# Tuning a nanobody against an archaeal UPF0212 protein

The target is the UPF0212 protein ENP88_05795, from Archaeoglobi: MPDYIVAVQVGWIVKKVKSVEDAIRIAIAEAGKKLSPDLSFVRINVGTLDCPKCGSTFKSAFLVSKTALVGLVLEMKVFNAQSKEHAERIAKREIGKRMPNIAIEVLDVKEI

The starting binder is a nanobody: EVQLVESGGGLVQAGGSLRLSCVASGIDFLSYSLAWYRQPPGNERDWVATIRYRRIYYADSVKGRFTVSRDNAKNTLYLQMNSLEPEDTATYYCWDRNNKIWGQGTLVTVSS

Folding the sequences together gives this model.
Amino acid sequence: MPDYIVAVQVGWIVKKVKSVEDAIRIAIAEAGKKLSPDLSFVRINVGTLDCPKCGSTFKSAFLVSKTALVGLVLEMKVFNAQSKEHAERIAKREIGKRMPNIAIEVLDVKEI
Amino acid sequence: EVQLVESGGGLVQAGGSLRLSCVASGIDFLSYSLAWYRQPPGNERDWVATIRYRRIYYADSVKGRFTVSRDNAKNTLYLQMNSLEPEDTATYYCWDRNNKIWGQGTLVTVSS
């Protein structure tokens, strides 16, 4: 059975921050703590938004009144899954266990 | 080292079709964002299309006529161009946003 990489997106709220850059660092650190120790191998990065009219790109992080919303992308390697769909379900389940009450959107999956 | 090599350009009559390829090396799956741009003679580079994960965006001028696809096994990005018009005449470039690398371009000339 093949191995897969699954990319998912989660929204992360960071309070009492002064800059987008600090919000991103805090969001990554907090998400990493939630995934530790069992999912420490999951890569975490800030997401990117694309303008559908002009092709410009932006980091998925927005700061309003010292509260930020940061879109995080989590890349999880899933071993020996039966299919792409099975790998997606595994990733959502395992990440969801560590991040209750957070909506998880699958962005893509690749067989490796 | 990241490298992008475009191919498939040439001379085609209006109404015709052409398929461009961009072969990428040194690029990792999932975090990879690729785009097509074009530079008409004597003009600035214009955005054509972007692929990020499963999401594809097109400039309004090419919607319905151009299609982007990716073959991850071959590390290749494609641009299928149908119903070509003289205004589509340009050098076409692929762009790797993550590494900020342009290819060398491939010339498409659409004759009346």

The site is a stretch of the target's beta strands and an adjoining loop. The binder's CDR1 loop lies near target I5, R43 and K110, while CDR2 reaches from the hydrophobic A7 and L107 to the acidic D50, E88, E105 and D108. CDR3 touches target T57. From the binder's framework, W47 rests on the target loop from P52 to G55, and D60 pairs with target K53.

Residues are numbered sequentially along each chain, with no antibody scheme. Every structure and outcome here is a computed view of the interface, and none is a lab measurement.

## CDR2 and the charges around the site

The first variant carries R54E. Binder R54, in CDR2, forms salt bridges with target E88 and D108 and lies against L107. The thing to know about R54E is that it is predicted to weaken the interaction greatly. The variant has no reliable modelled pose, but the likely trouble is a negative charge placed beside two acidic side chains. R54 stays.

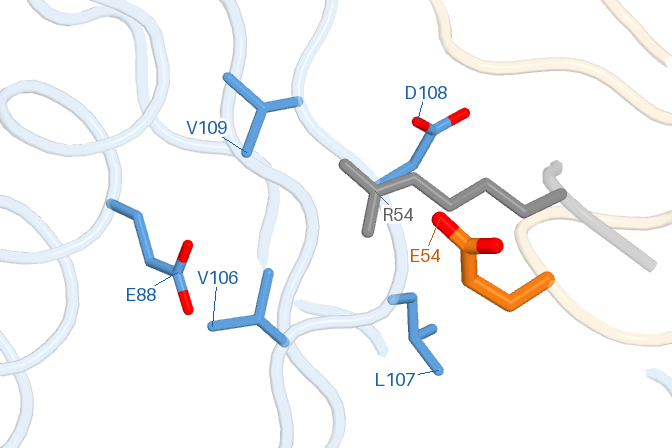
R54E, with the old side chain in gray, the new one in orange, and target E88, L107, D108 and their neighbors in blue. Here and below, any dashes link polar atoms that lie close in one sampled model; the text follows the consensus of the predictions, so the two can differ.

Next door, Y53W enlarges a binder ring that sits on target A7, L107 and D108. In this variant, predicted recognition of the target is about the same. Tryptophan keeps those contacts and adds target V73, and binder F29, L30 and R52 gain contacts too. The patch seems to have room for a larger ring without rewarding it, and the mutation is not kept.

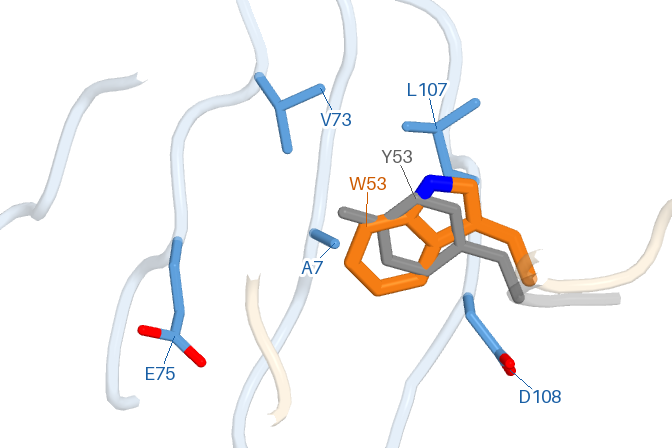
Y53W beside target A7, V73, E75, L107 and D108.

In CDR1, D28N takes the charge off a binder residue that forms a salt bridge with target R43. One would expect this variant to bind more weakly than the starting design. Its placement on the target is uncertain. Since asparagine is nearly the same shape as aspartate, the charge is probably what matters, and D28 remains.

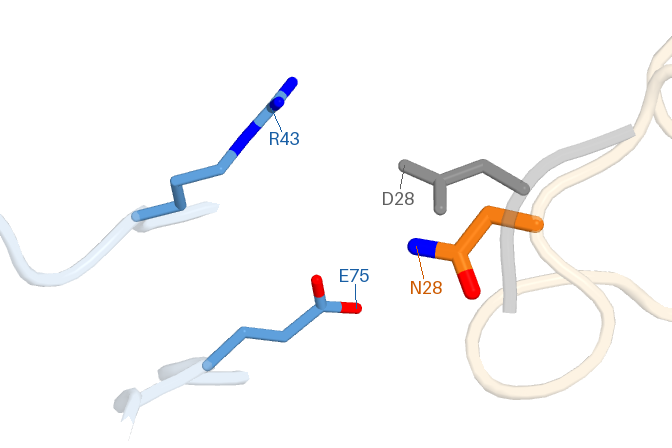
D28N with target R43 and E75.

Y53M trades the binder's ring on target A7, L107 and D108 for a flexible hydrophobic chain. It probably impairs binding severely, and is dropped. No dependable pose emerges. Given that tryptophan is tolerated, this patch may need a broad, rigid face more than hydrophobicity alone.

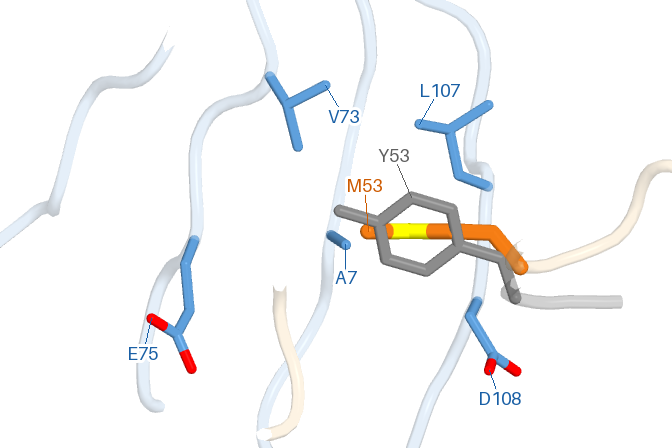
Y53M among target A7, V73, E75, L107 and D108.

Binder R52 lies against target T48 and makes a salt bridge with D50. When the binder is altered by R52Q, its predicted grip loosens, and its position becomes unclear. Glutamine can still form hydrogen bonds, but it cannot offset the charge on D50, which may account for the loss. The starting design is still the best design so far.

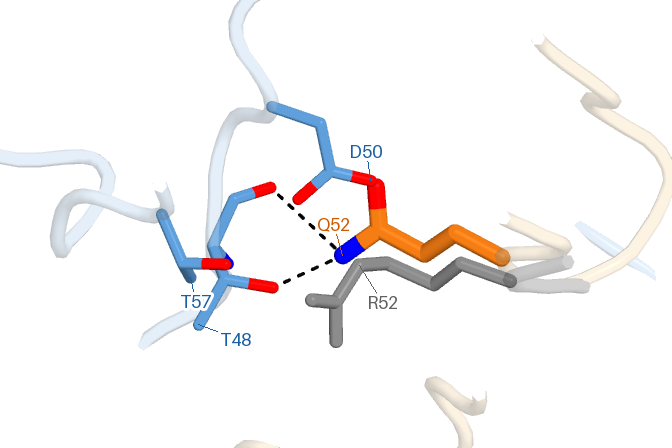
R52Q near target T48, D50 and T57.

## Along the target from N45 to T57

In CDR3, binder R97 leans on target T57 and hydrogen-bonds to it. R97S yields a binder that is predicted to grip the target far more firmly, and it becomes the best design so far.

Serine only grazes T57. Over in CDR1, F29 gains contact with target E75, while L30 meets V73 and makes a backbone hydrogen bond to E75. Removing a bulky side chain may let the whole binder settle differently. Still, Y53W gains some of the same contacts to no benefit, so they do not fully explain the change.

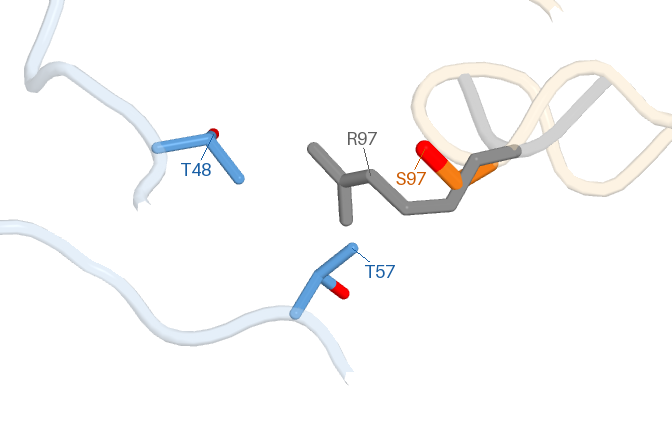
R97S with target T48 and T57.

On that background, S31E lengthens and charges a CDR1 residue with no steady partner on the target. The main point about S31E is that it strengthens the modelled interaction, so it is carried forward. The glutamate hydrogen-bonds to target N45, probably spanning a gap that serine cannot. Binder L30 now touches N45 as well, and F29 exchanges target E75 for V109.

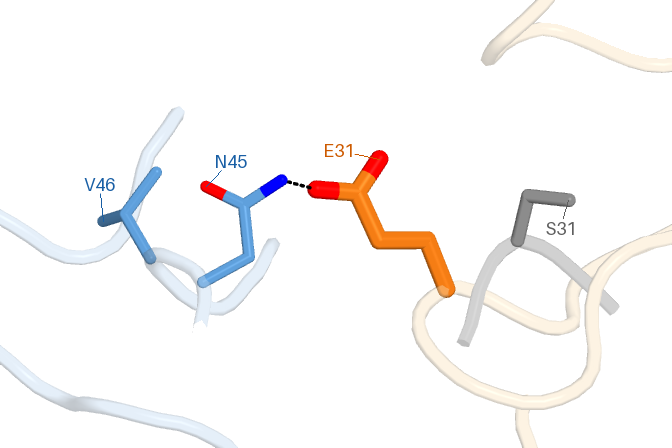
S31E beside target N45 and V46.

T50N changes a CDR2 residue that only brushes target D50. In this variant, computed recognition is poorer than in the best design so far. Asparagine adds hydrogen bonds to target D50 and the backbone of G55, and binder R52 gains one to the backbone of T48. However, R52 loses its packing against D50, and binder F29 leaves V109. The new bonds may not repay the disturbed packing, and T50 stays.

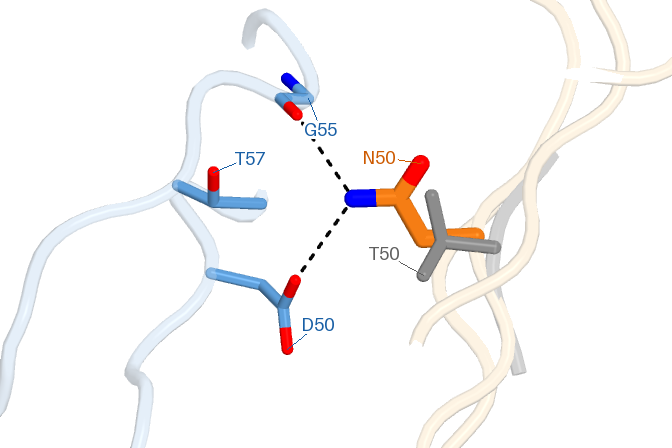
T50N near target D50, G55 and T57.

## CDR1 on the strand surface

Binder L30 now nestles among target R43, I44, N45, V73 and E75, with a backbone hydrogen bond to E75. One would expect the L30D variant to bind far more weakly than the best design so far. It has no trustworthy pose and is set aside. Burying a carboxylate against V73, near the acidic E75, would plausibly cost both hydrophobic contact and favorable interactions with water.

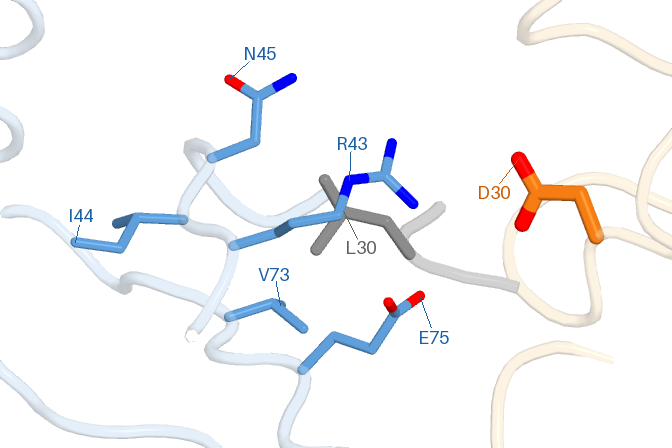
L30D, with the variant laid onto the earlier design's pose, among target R43, I44, N45, V73 and E75.

L30W replaces the same leucine, between target N45 and V73, with a much larger hydrophobic group. This mutation probably impairs binding. Tryptophan lands elsewhere, on target I5, A7, D108, V109 and K110, and hydrogen-bonds to D108. Binder D28 switches its salt bridge from target R43 to K110, while E31 pairs with R43 but nears the like-charged E75. The ring seems too large for leucine's spot, pushing the loop into a less favorable arrangement. L30 is retained.

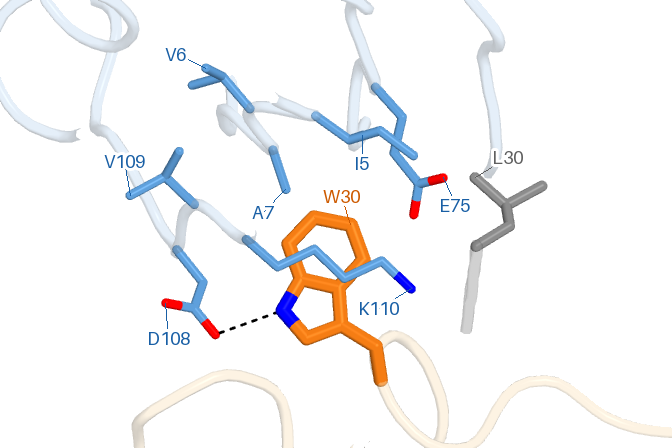
L30W, with the old binder laid onto the new pose, near target I5, A7, D108, V109 and K110.

The binder is next altered by E31S and R52F together, at the residues that hydrogen-bond to target N45 and pair with target D50, respectively. Its predicted grip is thereby loosened sharply. No clear pose is available to divide the blame, though the earlier S31E and R52Q results suggest that both mutations could contribute. Neither is kept.

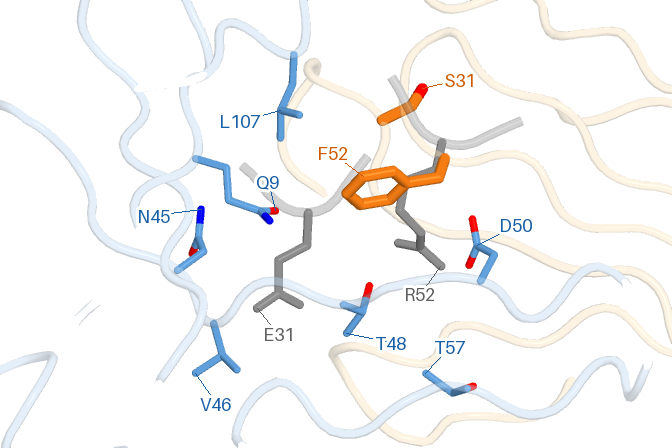
R52F and E31S, with target residues including N45, T48, D50 and T57.

Binder F29 spreads its ring over target I5, D108, V109 and K110. F29K yields a binder that is expected to hold the target far less firmly than the best design so far. Lysine only skims target R43 and E75, and binder L30 moves off R43 and N45 onto I5, V6 and A7. The phenylalanine, which stays, probably both covers a hydrophobic surface and keeps its neighbor in position.

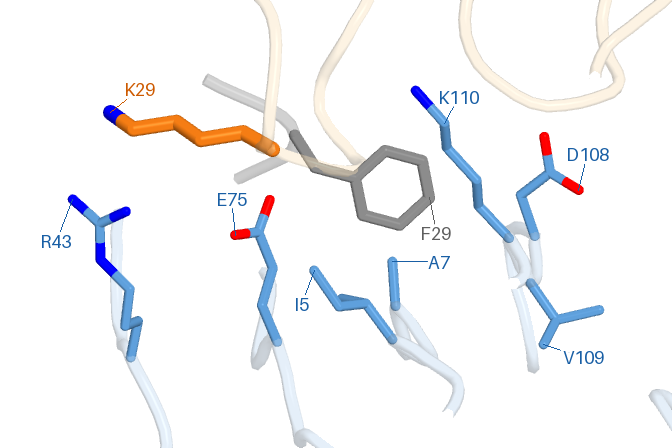
F29K among target I5, R43, E75, D108, V109 and K110.

Another variant pairs F29L, at that same ring, with Y57L, at a CDR2 tyrosine resting on target D50 and P52. What to know about this pair is that it weakens the predicted interaction, so neither mutation goes forward. L57 keeps the tyrosine's partners, but L29 finds no steady contact. Binder L30 shifts toward target I5 and K110, and D28 loses its salt bridge with R43. That points toward position 29, although this variant cannot separate the two effects.

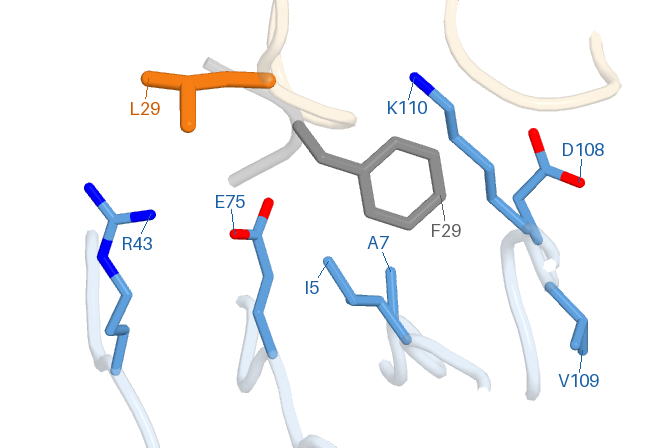
F29L with target I5, A7, D108, V109, K110 and nearby residues.

D28W puts a large neutral ring in place of the binder aspartate that pairs with target R43 and sits close to the acidic E75. In the D28W variant, modelled recognition is poorer. Tryptophan makes only glancing contact with R43, and binder E31 loses its hydrogen bond to N45. As D28N also suggests, the salt bridge seems worth having, even with a like charge nearby. D28 is kept.

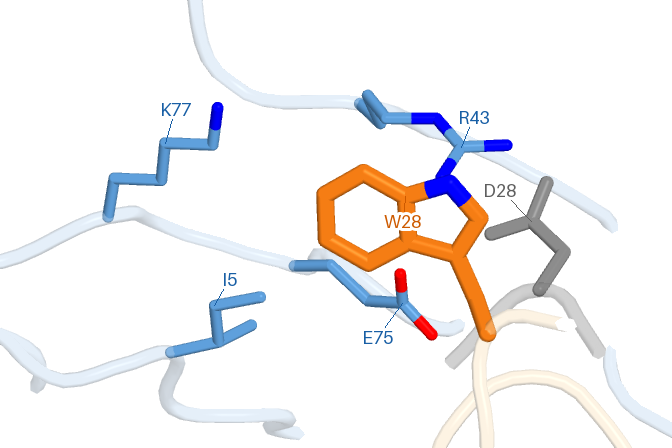
D28W near target I5, R43, E75 and K77.

## The patch at A7 and L107, and CDR1's polar contacts

Y53F and Y57I come together, removing the hydroxyl from the binder ring on target A7, L107 and D108 and replacing the ring on D50 and P52. One would expect this variant to bind more tightly than the best design so far, and both mutations are carried forward.

F53 keeps its partners and adds target V73, while I57 only lightly touches D50, C51 and P52. Binder R54 trades its salt bridge with D108 for a backbone hydrogen bond, and R55 loses its salt bridge with target E105. A less polar ring may suit the hydrophobic patch, but neither mutation is tested alone, so the credit belongs to the pair.

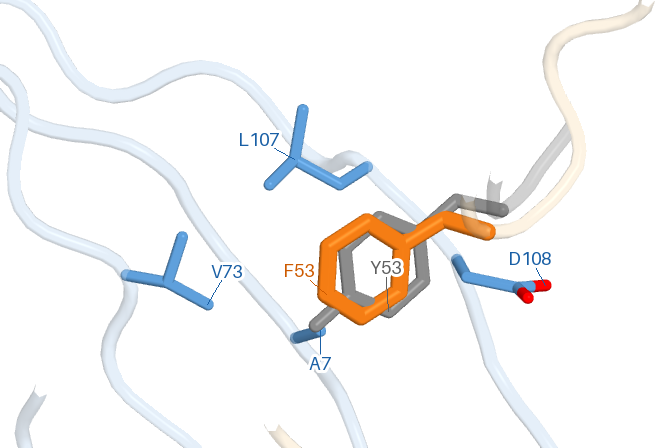
Y53F against target A7, V73, L107 and D108.

E31L swaps the binder glutamate that hydrogen-bonds to target N45 for a nonpolar side chain. It probably impairs binding badly, and E31 stays. Leucine has no steady partner, and binder F29 loses contact with target V109. The missing hydrogen bond is a likely cause, though perhaps not the whole one, since serine also lacks it and shows a smaller penalty in the earlier background.

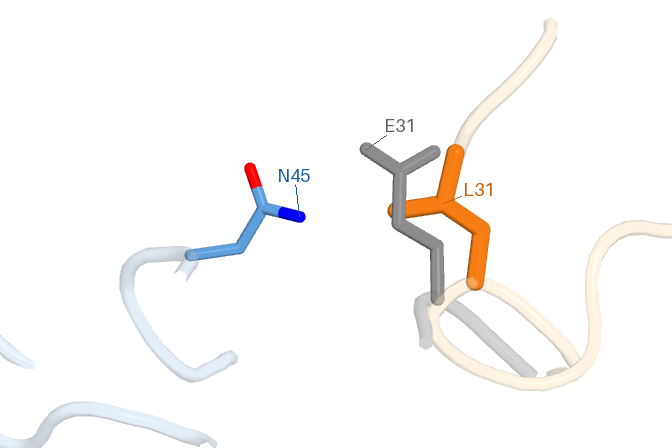
E31L beside target N45.

D28R reverses the binder's charge opposite target R43, and in the same variant F53Y restores the hydroxyl to the ring on A7, V73, L107 and D108. With the binder altered in both places, its computed grip is loosened. Y53 touches the same residues as F53, whereas R28 brings a positive charge close to R43. Binder L30 also loses its packing on N45, and R52 its packing on D50. Repulsion is a plausible cause and fits the other mutations at position 28, but the hydroxyl may contribute. Neither mutation is adopted.

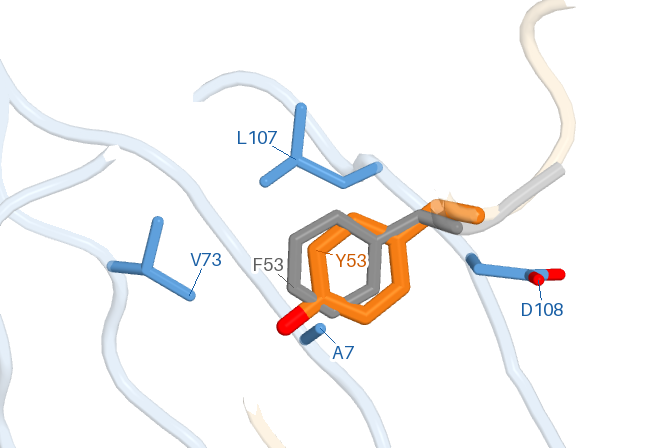
F53Y with target A7, V73, L107 and D108.

## What this target wants from a binder

The best design overall carries S31E, Y53F, Y57I and R97S. It is predicted to bind far better than the starting design, and its interface is modelled with confidence.

Its sequence is: EVQLVESGGGLVQAGGSLRLSCVASGIDFLEYSLAWYRQPPGNERDWVATIRFRRIIYADSVKGRFTVSRDNAKNTLYLQMNSLEPEDTATYYCWDSNNKIWGQGTLVTVSS

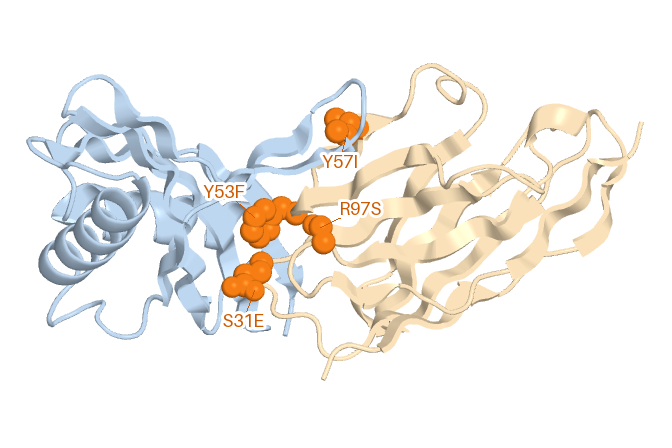
The final complex, with the target in pale blue, the binder in pale orange, and the side chains changed by S31E, Y53F, Y57I and R97S as orange spheres.

The predictions favor a hydrophobic center with particular shapes. Binder position 29 does best as phenylalanine over target I5, V109 and K110, and position 30 as leucine beside V73. Position 53 calls for an aromatic ring on target A7 and L107, with phenylalanine favored when paired with isoleucine at 57.

Around that center, they favor matched polar partners: binder D28 for target R43, E31 for N45, R52 for D50, and R54 for E88 and D108. At binder position 97, a small serine is much preferred to arginine. The framework also takes part, with W47 on the target loop, D60 at K53, R70 at D108 and N72 on K110, though no variant tests these positions.

The predictions argue against charged residues at 29 or 30, a bulky ring at 30, methionine at 53, leucine at 31, and neutralizing or reversing the charges at 28, 52 and 54. They also caution against judging a mutation by the contacts it adds: T50N gains hydrogen bonds and fares worse, while R97S gives one up and fares far better.